# An antibody Fv against an RNA polymerase alpha subunit C-terminal domain-containing protein

The target is an RNA polymerase alpha subunit C-terminal domain-containing protein, or possibly one domain of it: MEYEDFLDKLSNPARNALEYEGINNFEKLASLRKKELLSIHGIGPKSLPIVIECLNNVGMKLRE

The starting Fv is: VH: QVQLVQSGAEVKKPGASVKVSCKAFGYSFANDLVHWVRQAPGQGLEWVGWISPNGRTTNYAQKFQGRVTMTRDTSISTAYMELSRLRSDDTAVYYCARLEKFLPLKPEPEYWGQGTMVTVSS VL: DIQMTQSPSSVSASVGDRVTIACRASQSVITGLNWYQQRPGKAPQLLIYAASRLQSGVPSRFSGSGSGTDFTLTINSLQPEDFATYYCQQALSMTPTFGGGTKLEIK

Predicted starting complex, target first:
């Protein structure tokens, strides 16, 4: 799956928050710990299952 | 090395518009989110807005909503801020900048342009 | 928006002194707090990011502390080149905001 396909699954605030932080590919997304991801202003708990599922689809997971 | 060079000072009358440019010199301008920050004489720093690296997303401070437009042209590594319906209290130095993010995933130096003085007087 | 309040608005100190500057956020910014130095006629320069991390090239006499809503910039052994205005800025949200500034006068 493409990174843009993942972004399309997110709410607009969550998508904008990742873009603002410069998280623009799966490698950068996977470099985050769960706590770091959830600390981003605009990322709510509803985003976490989507992130985990999409990383898993590309053979990745959040750090630690 | 990244350097941000801004257009020269502007003198405008109330009701006019101004467009300030910010040209980047460096490897990866297309990956930079660009902020605009202003400072009225003798006053503090005030955030105006930002434009995303691809130019498709903008976010403006509430007080500028409807009067500011930010654009960019990646082919010439340049960002623009246009402020319309100018008032005397828009007199300020306007900076473009790369600001440090909350999550600095890859350390990138923070850079500020030299500033552009915009004077609004009748 | 997250309001940032700095105190004091100005401070006068001698070379060699220790100076502290306070910054308070209207709501928690976790550690998303930057400190800037601005010399007269110049653009601001980042001193400290993530509340306590020193920017490359910044002298070790500068330090930052705090988390949540209350933050402090400390300058140990003040030098003549430290005459400037200092700003805090919250970096948590997509709408960054600055404190009102603290003018440091060397005397």
């Amino acid at each position: 799956m493409e990174y843009e396909d993942f972004l399309d699954k997110l709410s607009n605030p969550a998508r904008n928050a990742l873009e603002y932080e410069g998280i623009n590919n799966f490698e950068k997304l996977a470099s985050l710990r769960k706590k770091e991801l959830l600390s981003i202003h605009g990322i709510g708990p509803k985003s976490l299952p989507i992130v985990i599922e999409c990383l898993n689809n590309v053979g990745m997971k959040l750090r630690e | 090395q990244v350097q941000l060079v801004q257009s020269g000072a502007e003198v405008k009358k109330p009701g006019a518009s101004v467009k300030v440019s910010c040209k980047a010199f460096g490897y990866s301008f297309a990956n930079d989110l660009v902020h605009w920050v202003r400072q009225a004489p003798g006053q503090g720093l005030e955030w105006v807005g930002w434009i995303s690296p691809n130019g498709r997303t903008t976010n403006y401070a509430q007080k500028f909503q409807g009067r500011v437009t930010m654009t960019r042209d990646t082919s010439i590594s340049t960002a623009y801020m246009e402020l319309s319906r100018l008032r005397s209290d828009d007199t300020a130095v306007y900076y473009c900048a790369r600001l440090e993010k909350f999550l600095p995933l890859k350390p990138e130096p923070e850079y500020w342009g030299q500033g552009t003085m915009v004077t609004v007087s009748s | 928006d997250i309001q940032m309040t700095q105190s004091p608005s100005s401070v006068s100190a001698s070379v060699g002194d220790r100076v502290t500057i306070a910054c308070r956020a209207s709501q928690s910014v976790i550690t998303g707090l930057n400190w800037y130095q601005q010399r007269p006629g110049k653009a601001p320069q980042l001193l400290i990011y993530a509340a306590s991390r020193l920017q490359s090239g910044v002298p070790s006499r500068f330090s930052g502390s705090g988390s949540g809503t209350d933050f402090t910039l400390t300058i140990n052994s003040l030098q003549p080149e430290d005459f400037a205005t200092y700003y805090c800025q919250q970096a948590l949200s997509m709408t960054p905001t600055f404190g009102g500034g603290t003018k440091l006068e060397i005397k």

Numbering runs sequentially along each chain, and binder residues are marked VH or VL. Every complex here is a model, and every binding outcome is a prediction drawn from those models, with nothing measured.

The site joins a helical stretch of the target, carrying N16, A17, E19, Y20 and E21, to a patch formed by helical S39 and loop residues I40 and H41. At the start, VH L33, VH H35, VH W50 and VL M94 gather around target Y20. CDR-H3 reaches target E21, S39 and I40, while CDR-L3 covers target H41. Each candidate is compared with the baseline, the best design up to that point.

## The contacts with target H41 and Y20

VL L92Y is predicted to be favorable for binding. This CDR-L3 position lies against target H41 as either leucine or tyrosine. Since the partner is unchanged, the gain may come from a flat aromatic ring fitting the imidazole better than a branched aliphatic chain does. The tyrosine joins the baseline.

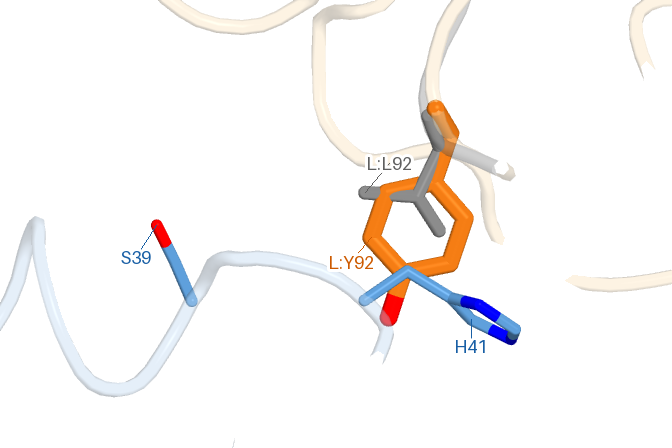
VL L92Y beside target S39 and H41, with the old side chain in gray, the new one in orange and target residues in blue. Only one of the repeated predictions is pictured each time, with dashes for its possible hydrogen bonds; only those that persist from model to model count as bonds in the text.

Following VH W50E, the binder is expected to bind much more weakly. The CDR-H2 tryptophan rests against target Y20, whereas the glutamate candidate cannot be placed reliably. Losing a broad aromatic face is probably costly, and a negative charge is a poor match for a helix bearing target E19 and E21. The tryptophan stays.

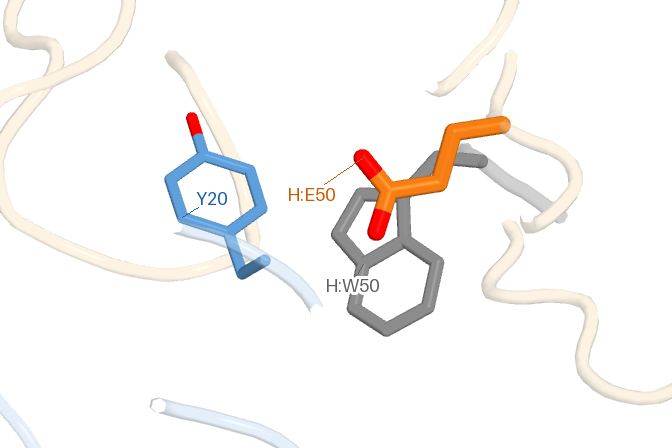
VH W50E with target Y20.

## CDR-H3 near target L32 and I40

Under VH L105K, computed affinity goes up, and the lysine is carried forward. The leucine sits against target L32, while the lysine only grazes target S31 and L32, so the local contacts do not explain the gain. The benefit may lie elsewhere: VH L103 settles against target E21, the VL A91 backbone hydrogen-bonds to target Y20, and VL P96 meets that same tyrosine, although VH H35 loses touch with it.

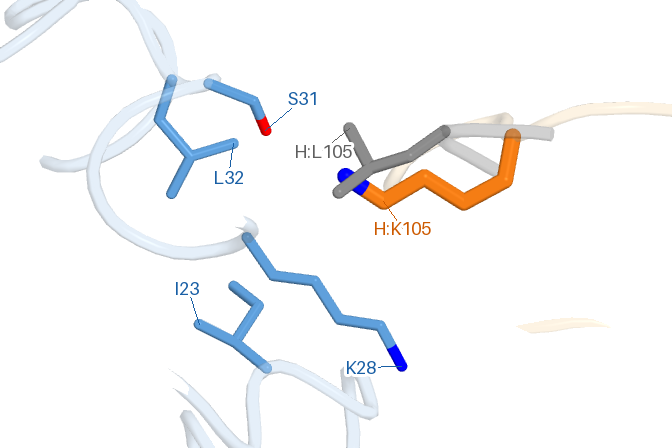
VH L105K with target I23, K28, S31 and L32.

Assessed in the model, VH L103N underperforms the baseline by a wide margin. The leucine nestles against target E21 and I40, and its backbone hydrogen-bonds to E21. With asparagine, no dependable binding arrangement emerges. The side chains are similar in size, which suggests that the nonpolar surface is what matters. The replacement is dropped.

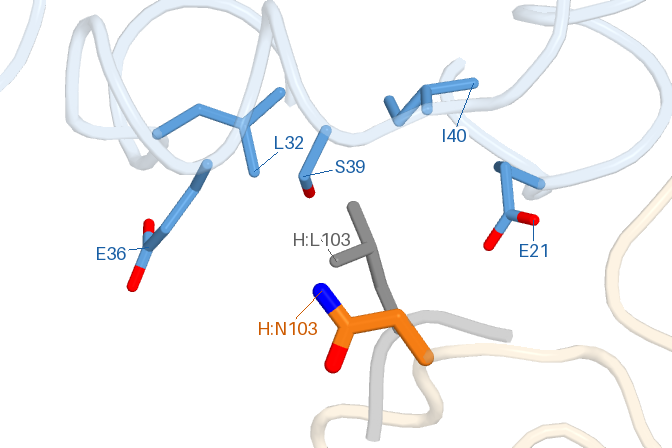
VH L103N with target E21, L32, E36, S39 and I40.

## The CDR-L3 and CDR-H2 flanks

Carrying VL Y92R, the binder is impaired in predicted binding relative to the baseline. Arginine still lies along target H41 and adds a hydrogen bond to the target S39 backbone. At target Y20, VH H35 regains contact, but the VL A91 hydrogen bond and VL P96 contact disappear. The new bond apparently cannot repay those losses and the missing ring, so tyrosine remains.

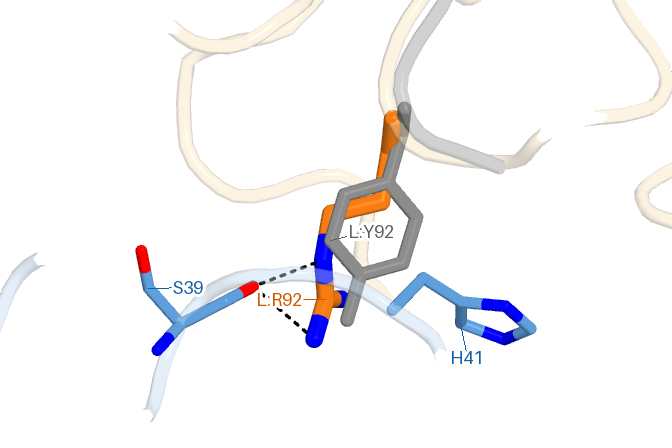
VL Y92R with target S39 and H41.

In silico, the affinity of the VH S52T candidate declines relative to the baseline. This CDR-H2 serine only brushes target E19, and threonine makes fuller contact. An extra methyl group may crowd the glutamate or hinder its hydration, so closer contact need not help. Serine is kept.

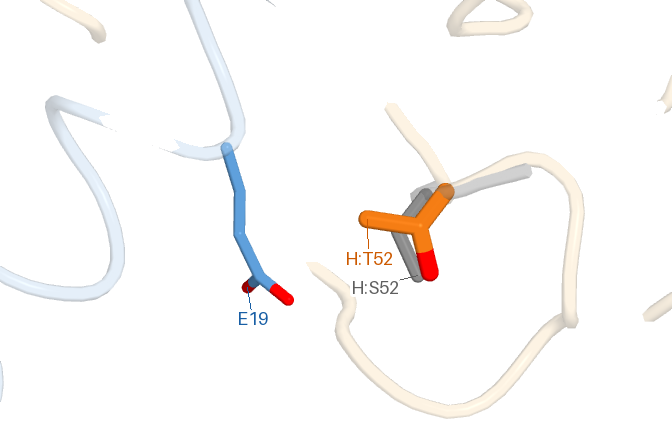
VH S52T with target E19.

## CDR-H3 along target E21

VH L103K is predicted to be strongly unfavorable for binding and is set aside. Where leucine engages target E21 and I40, lysine leaves the placement of the Fv uncertain. A positive charge near a glutamate looks attractive, but as with asparagine, a polar group seems a poor substitute for hydrophobic contact with the target isoleucine.

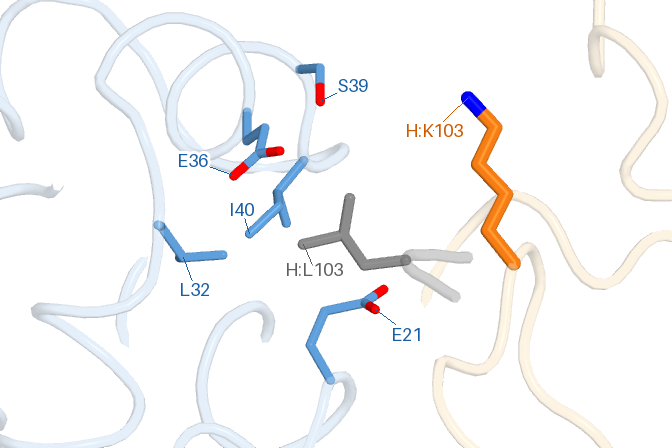
VH L103K with target E21, L32, E36, S39 and I40.

Following VH K101P, the modelled binder holds the target more strongly. Proline keeps the lysine's contacts with target Y20 and E21, and VH H35 returns to target Y20. The lysine shows no salt bridge to target E21, so its charge may be dispensable, while proline plausibly steadies CDR-H3 in a shape that suits the helix. This candidate becomes the baseline.

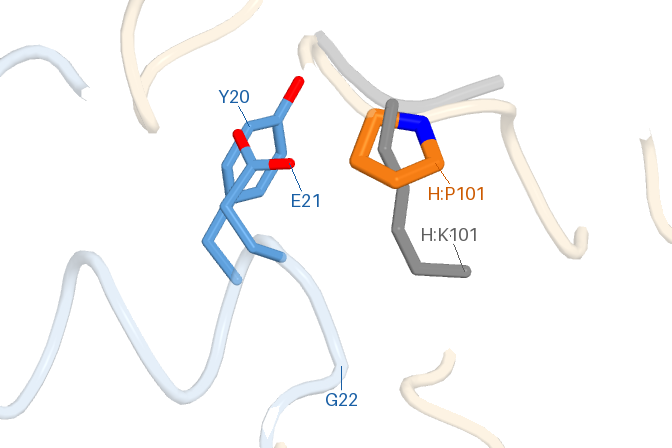
VH K101P with target Y20, E21 and G22.

Under VH L103Y, predicted affinity goes down sharply. The baseline leucine touches target I40 and bonds to target E21 through its backbone, but the tyrosine candidate yields no trustworthy complex. Tyrosine offers plenty of nonpolar surface, so its bulk, shape or hydroxyl is the likely difficulty. Leucine is retained.

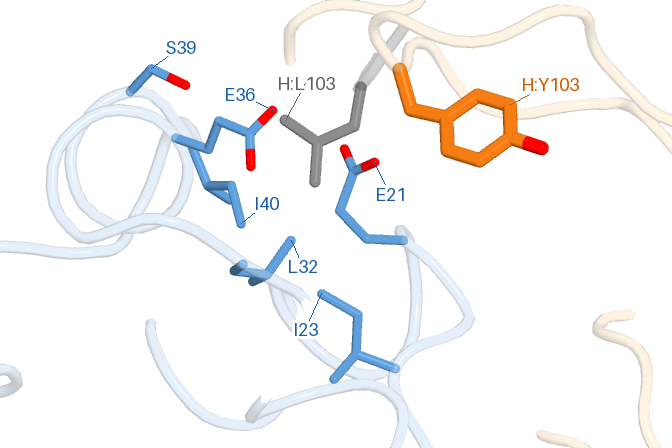
VH L103Y laid onto the earlier design's pose, with target E21, I23, L32, E36, S39 and I40.

Assessed computationally, VH P101G falls far short of the baseline. Proline fits against target Y20 and E21, which glycine hardly reaches. Contacts do appear elsewhere: VH K105 hydrogen-bonds to the target E21 backbone, the VL S93 backbone bonds to target Y20, and VL M94 meets target A17. Even so, the results for proline, lysine and glycine suggest that this position rewards side-chain contact and a restrained backbone. Proline stays.

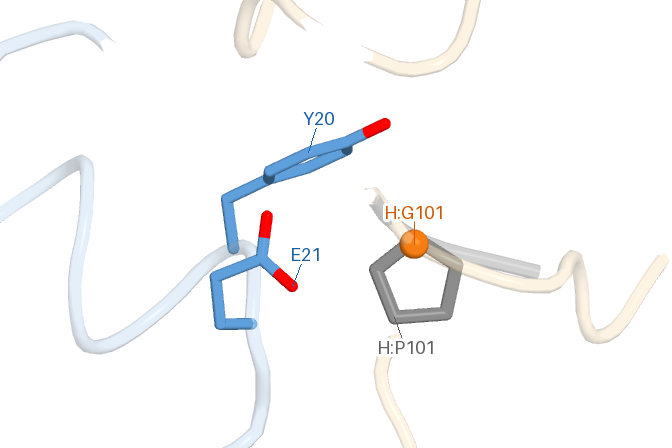
VH P101G with target Y20 and E21.

## The CDR3 loops of both chains

Carrying VL M94S, the binder is improved in predicted binding, and the serine enters the baseline. Methionine touches target P13, N16 and Y20; serine lets go of P13 and keeps the others. VH T57 also gains a hydrogen bond to target R15. A small polar residue may sit more comfortably beside target N16 than a long flexible one, letting the helix settle against CDR-H2.

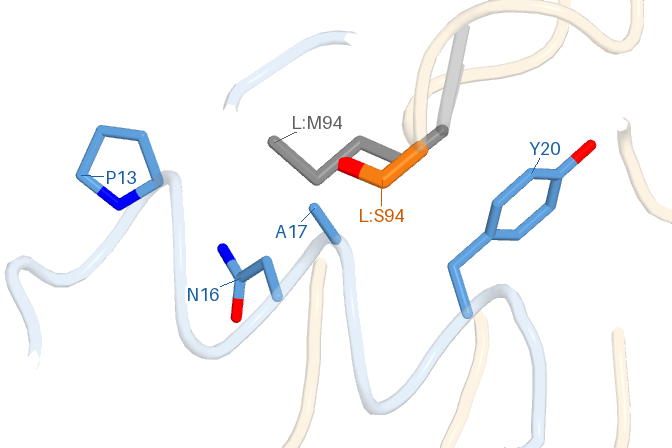
VL M94S with target P13, N16, A17 and Y20.

In silico, VH L103Y on this updated baseline again shows a steep decline in affinity. The Fv takes a different pose, in which tyrosine has no consistent target partner, and the leucine's interactions with target E21 and I40 are gone. A similar result in both backgrounds argues that the difficulty lies with tyrosine itself. The baseline is unchanged.

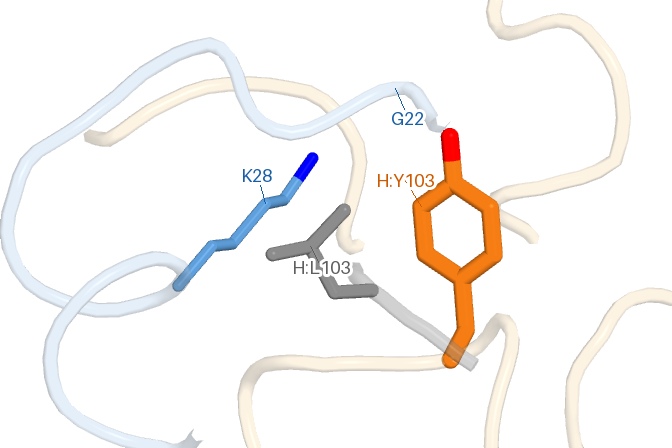
VH L103Y with the old binder laid onto the new pose, showing target G22 and K28.

## Around target E19 and Y20

VH H35I is computed to be highly unfavorable for binding and is not kept. The CDR-H1 histidine borders target Y20, and with isoleucine the model finds no convincing placement. A branched aliphatic residue probably cannot reproduce the flat, polar wall that histidine offers the tyrosine.

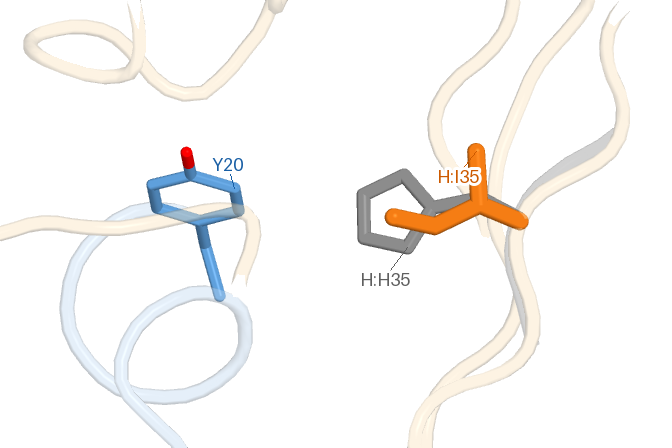
VH H35I laid onto the earlier design's pose, with target Y20.

Following VH T57Y, the binder is expected to bind far more weakly. The CDR-H2 threonine hydrogen-bonds to target R15 and E19 and lies against the latter. With tyrosine, the Fv shifts and the ring meets target V58 instead. Its hydroxyl presumably sits too far from the backbone to take over the threonine's role, and threonine remains.

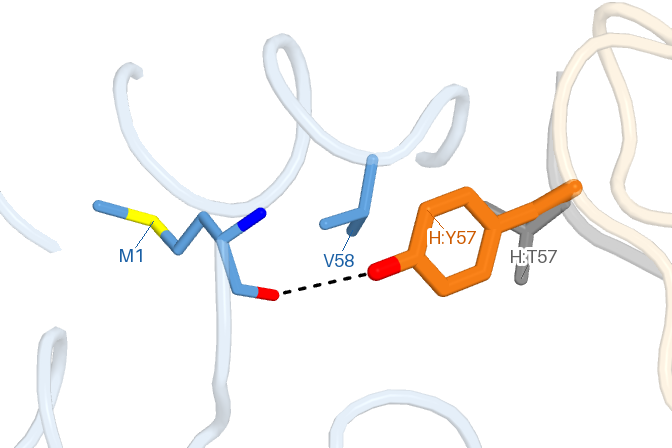
VH T57Y with the old binder laid onto the new pose, showing target M1 and V58.

Under VL A91V, modelled affinity drops steeply. The backbone of this CDR-L3 alanine hydrogen-bonds to target Y20, whereas valine, in a shifted pose, merely skims target K28. The salt bridge from VH R56 to target E4 is lost too, as is the contact of VH F102 with target S39. There is probably no room for the added methyl groups in the original arrangement. Alanine stays.

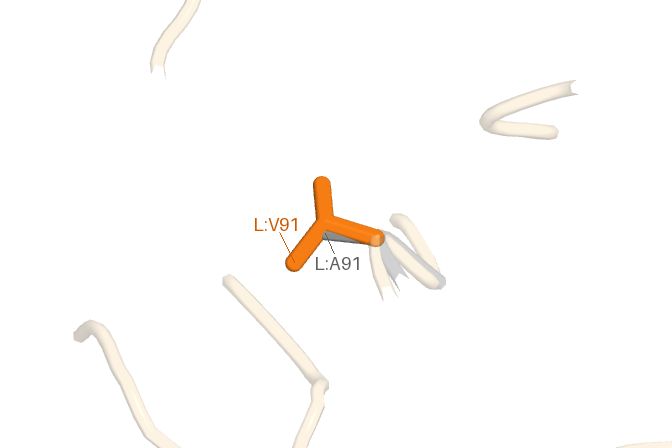
VL A91V with the old binder laid onto the new pose, where no target residue is close enough to be drawn.

## The whole interface

The best design carries VH K101P + VH L105K + VL L92Y + VL M94S. It is predicted to bind far better than the start, with a confidently modelled interface.

Its sequence is: VH: QVQLVQSGAEVKKPGASVKVSCKAFGYSFANDLVHWVRQAPGQGLEWVGWISPNGRTTNYAQKFQGRVTMTRDTSISTAYMELSRLRSDDTAVYYCARLEPFLPKKPEPEYWGQGTMVTVSS VL: DIQMTQSPSSVSASVGDRVTIACRASQSVITGLNWYQQRPGKAPQLLIYAASRLQSGVPSRFSGSGSGTDFTLTINSLQPEDFATYYCQQAYSSTPTFGGGTKLEIK

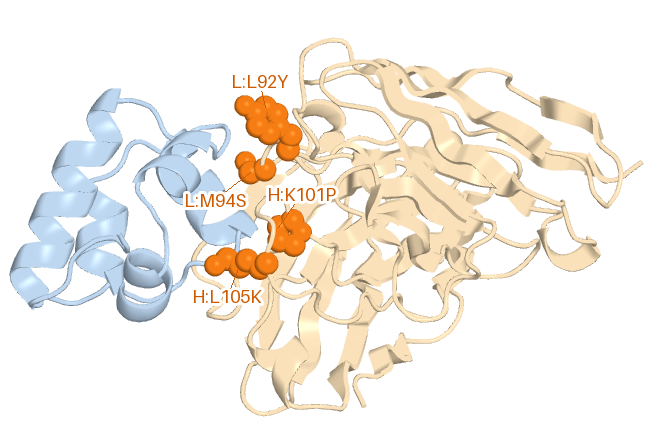
The final complex, with the target in pale blue, the binder in pale orange and the side chains that differ from the start as orange spheres.

The predictions favor a binder that encloses target Y20, with ring side chains at VH W50 and VH H35, support from VH L33 and VL P96, and a small VL A91 whose backbone can reach the tyrosine. In CDR-H3, they favor a rigid proline at VH 101, backbone hydrogen bonds from VH F102 and VH L103 to target E21, and that leucine's side chain against target I40. Lysine is preferred to leucine at VH 105, for reasons less clear.

Around this core, the models prefer an aromatic VL Y92 against target H41, small serines at VL 94 and VH 52, and a compact VH T57 bonding to target R15 and E19. VH R56 pairs with target E4, though no candidate tests it. The replacements to avoid are those that strip rings from around target Y20, put polar or bulky residues at VH 103, place glycine at VH 101, or add bulk at VL 91, VH 52 or VH 57.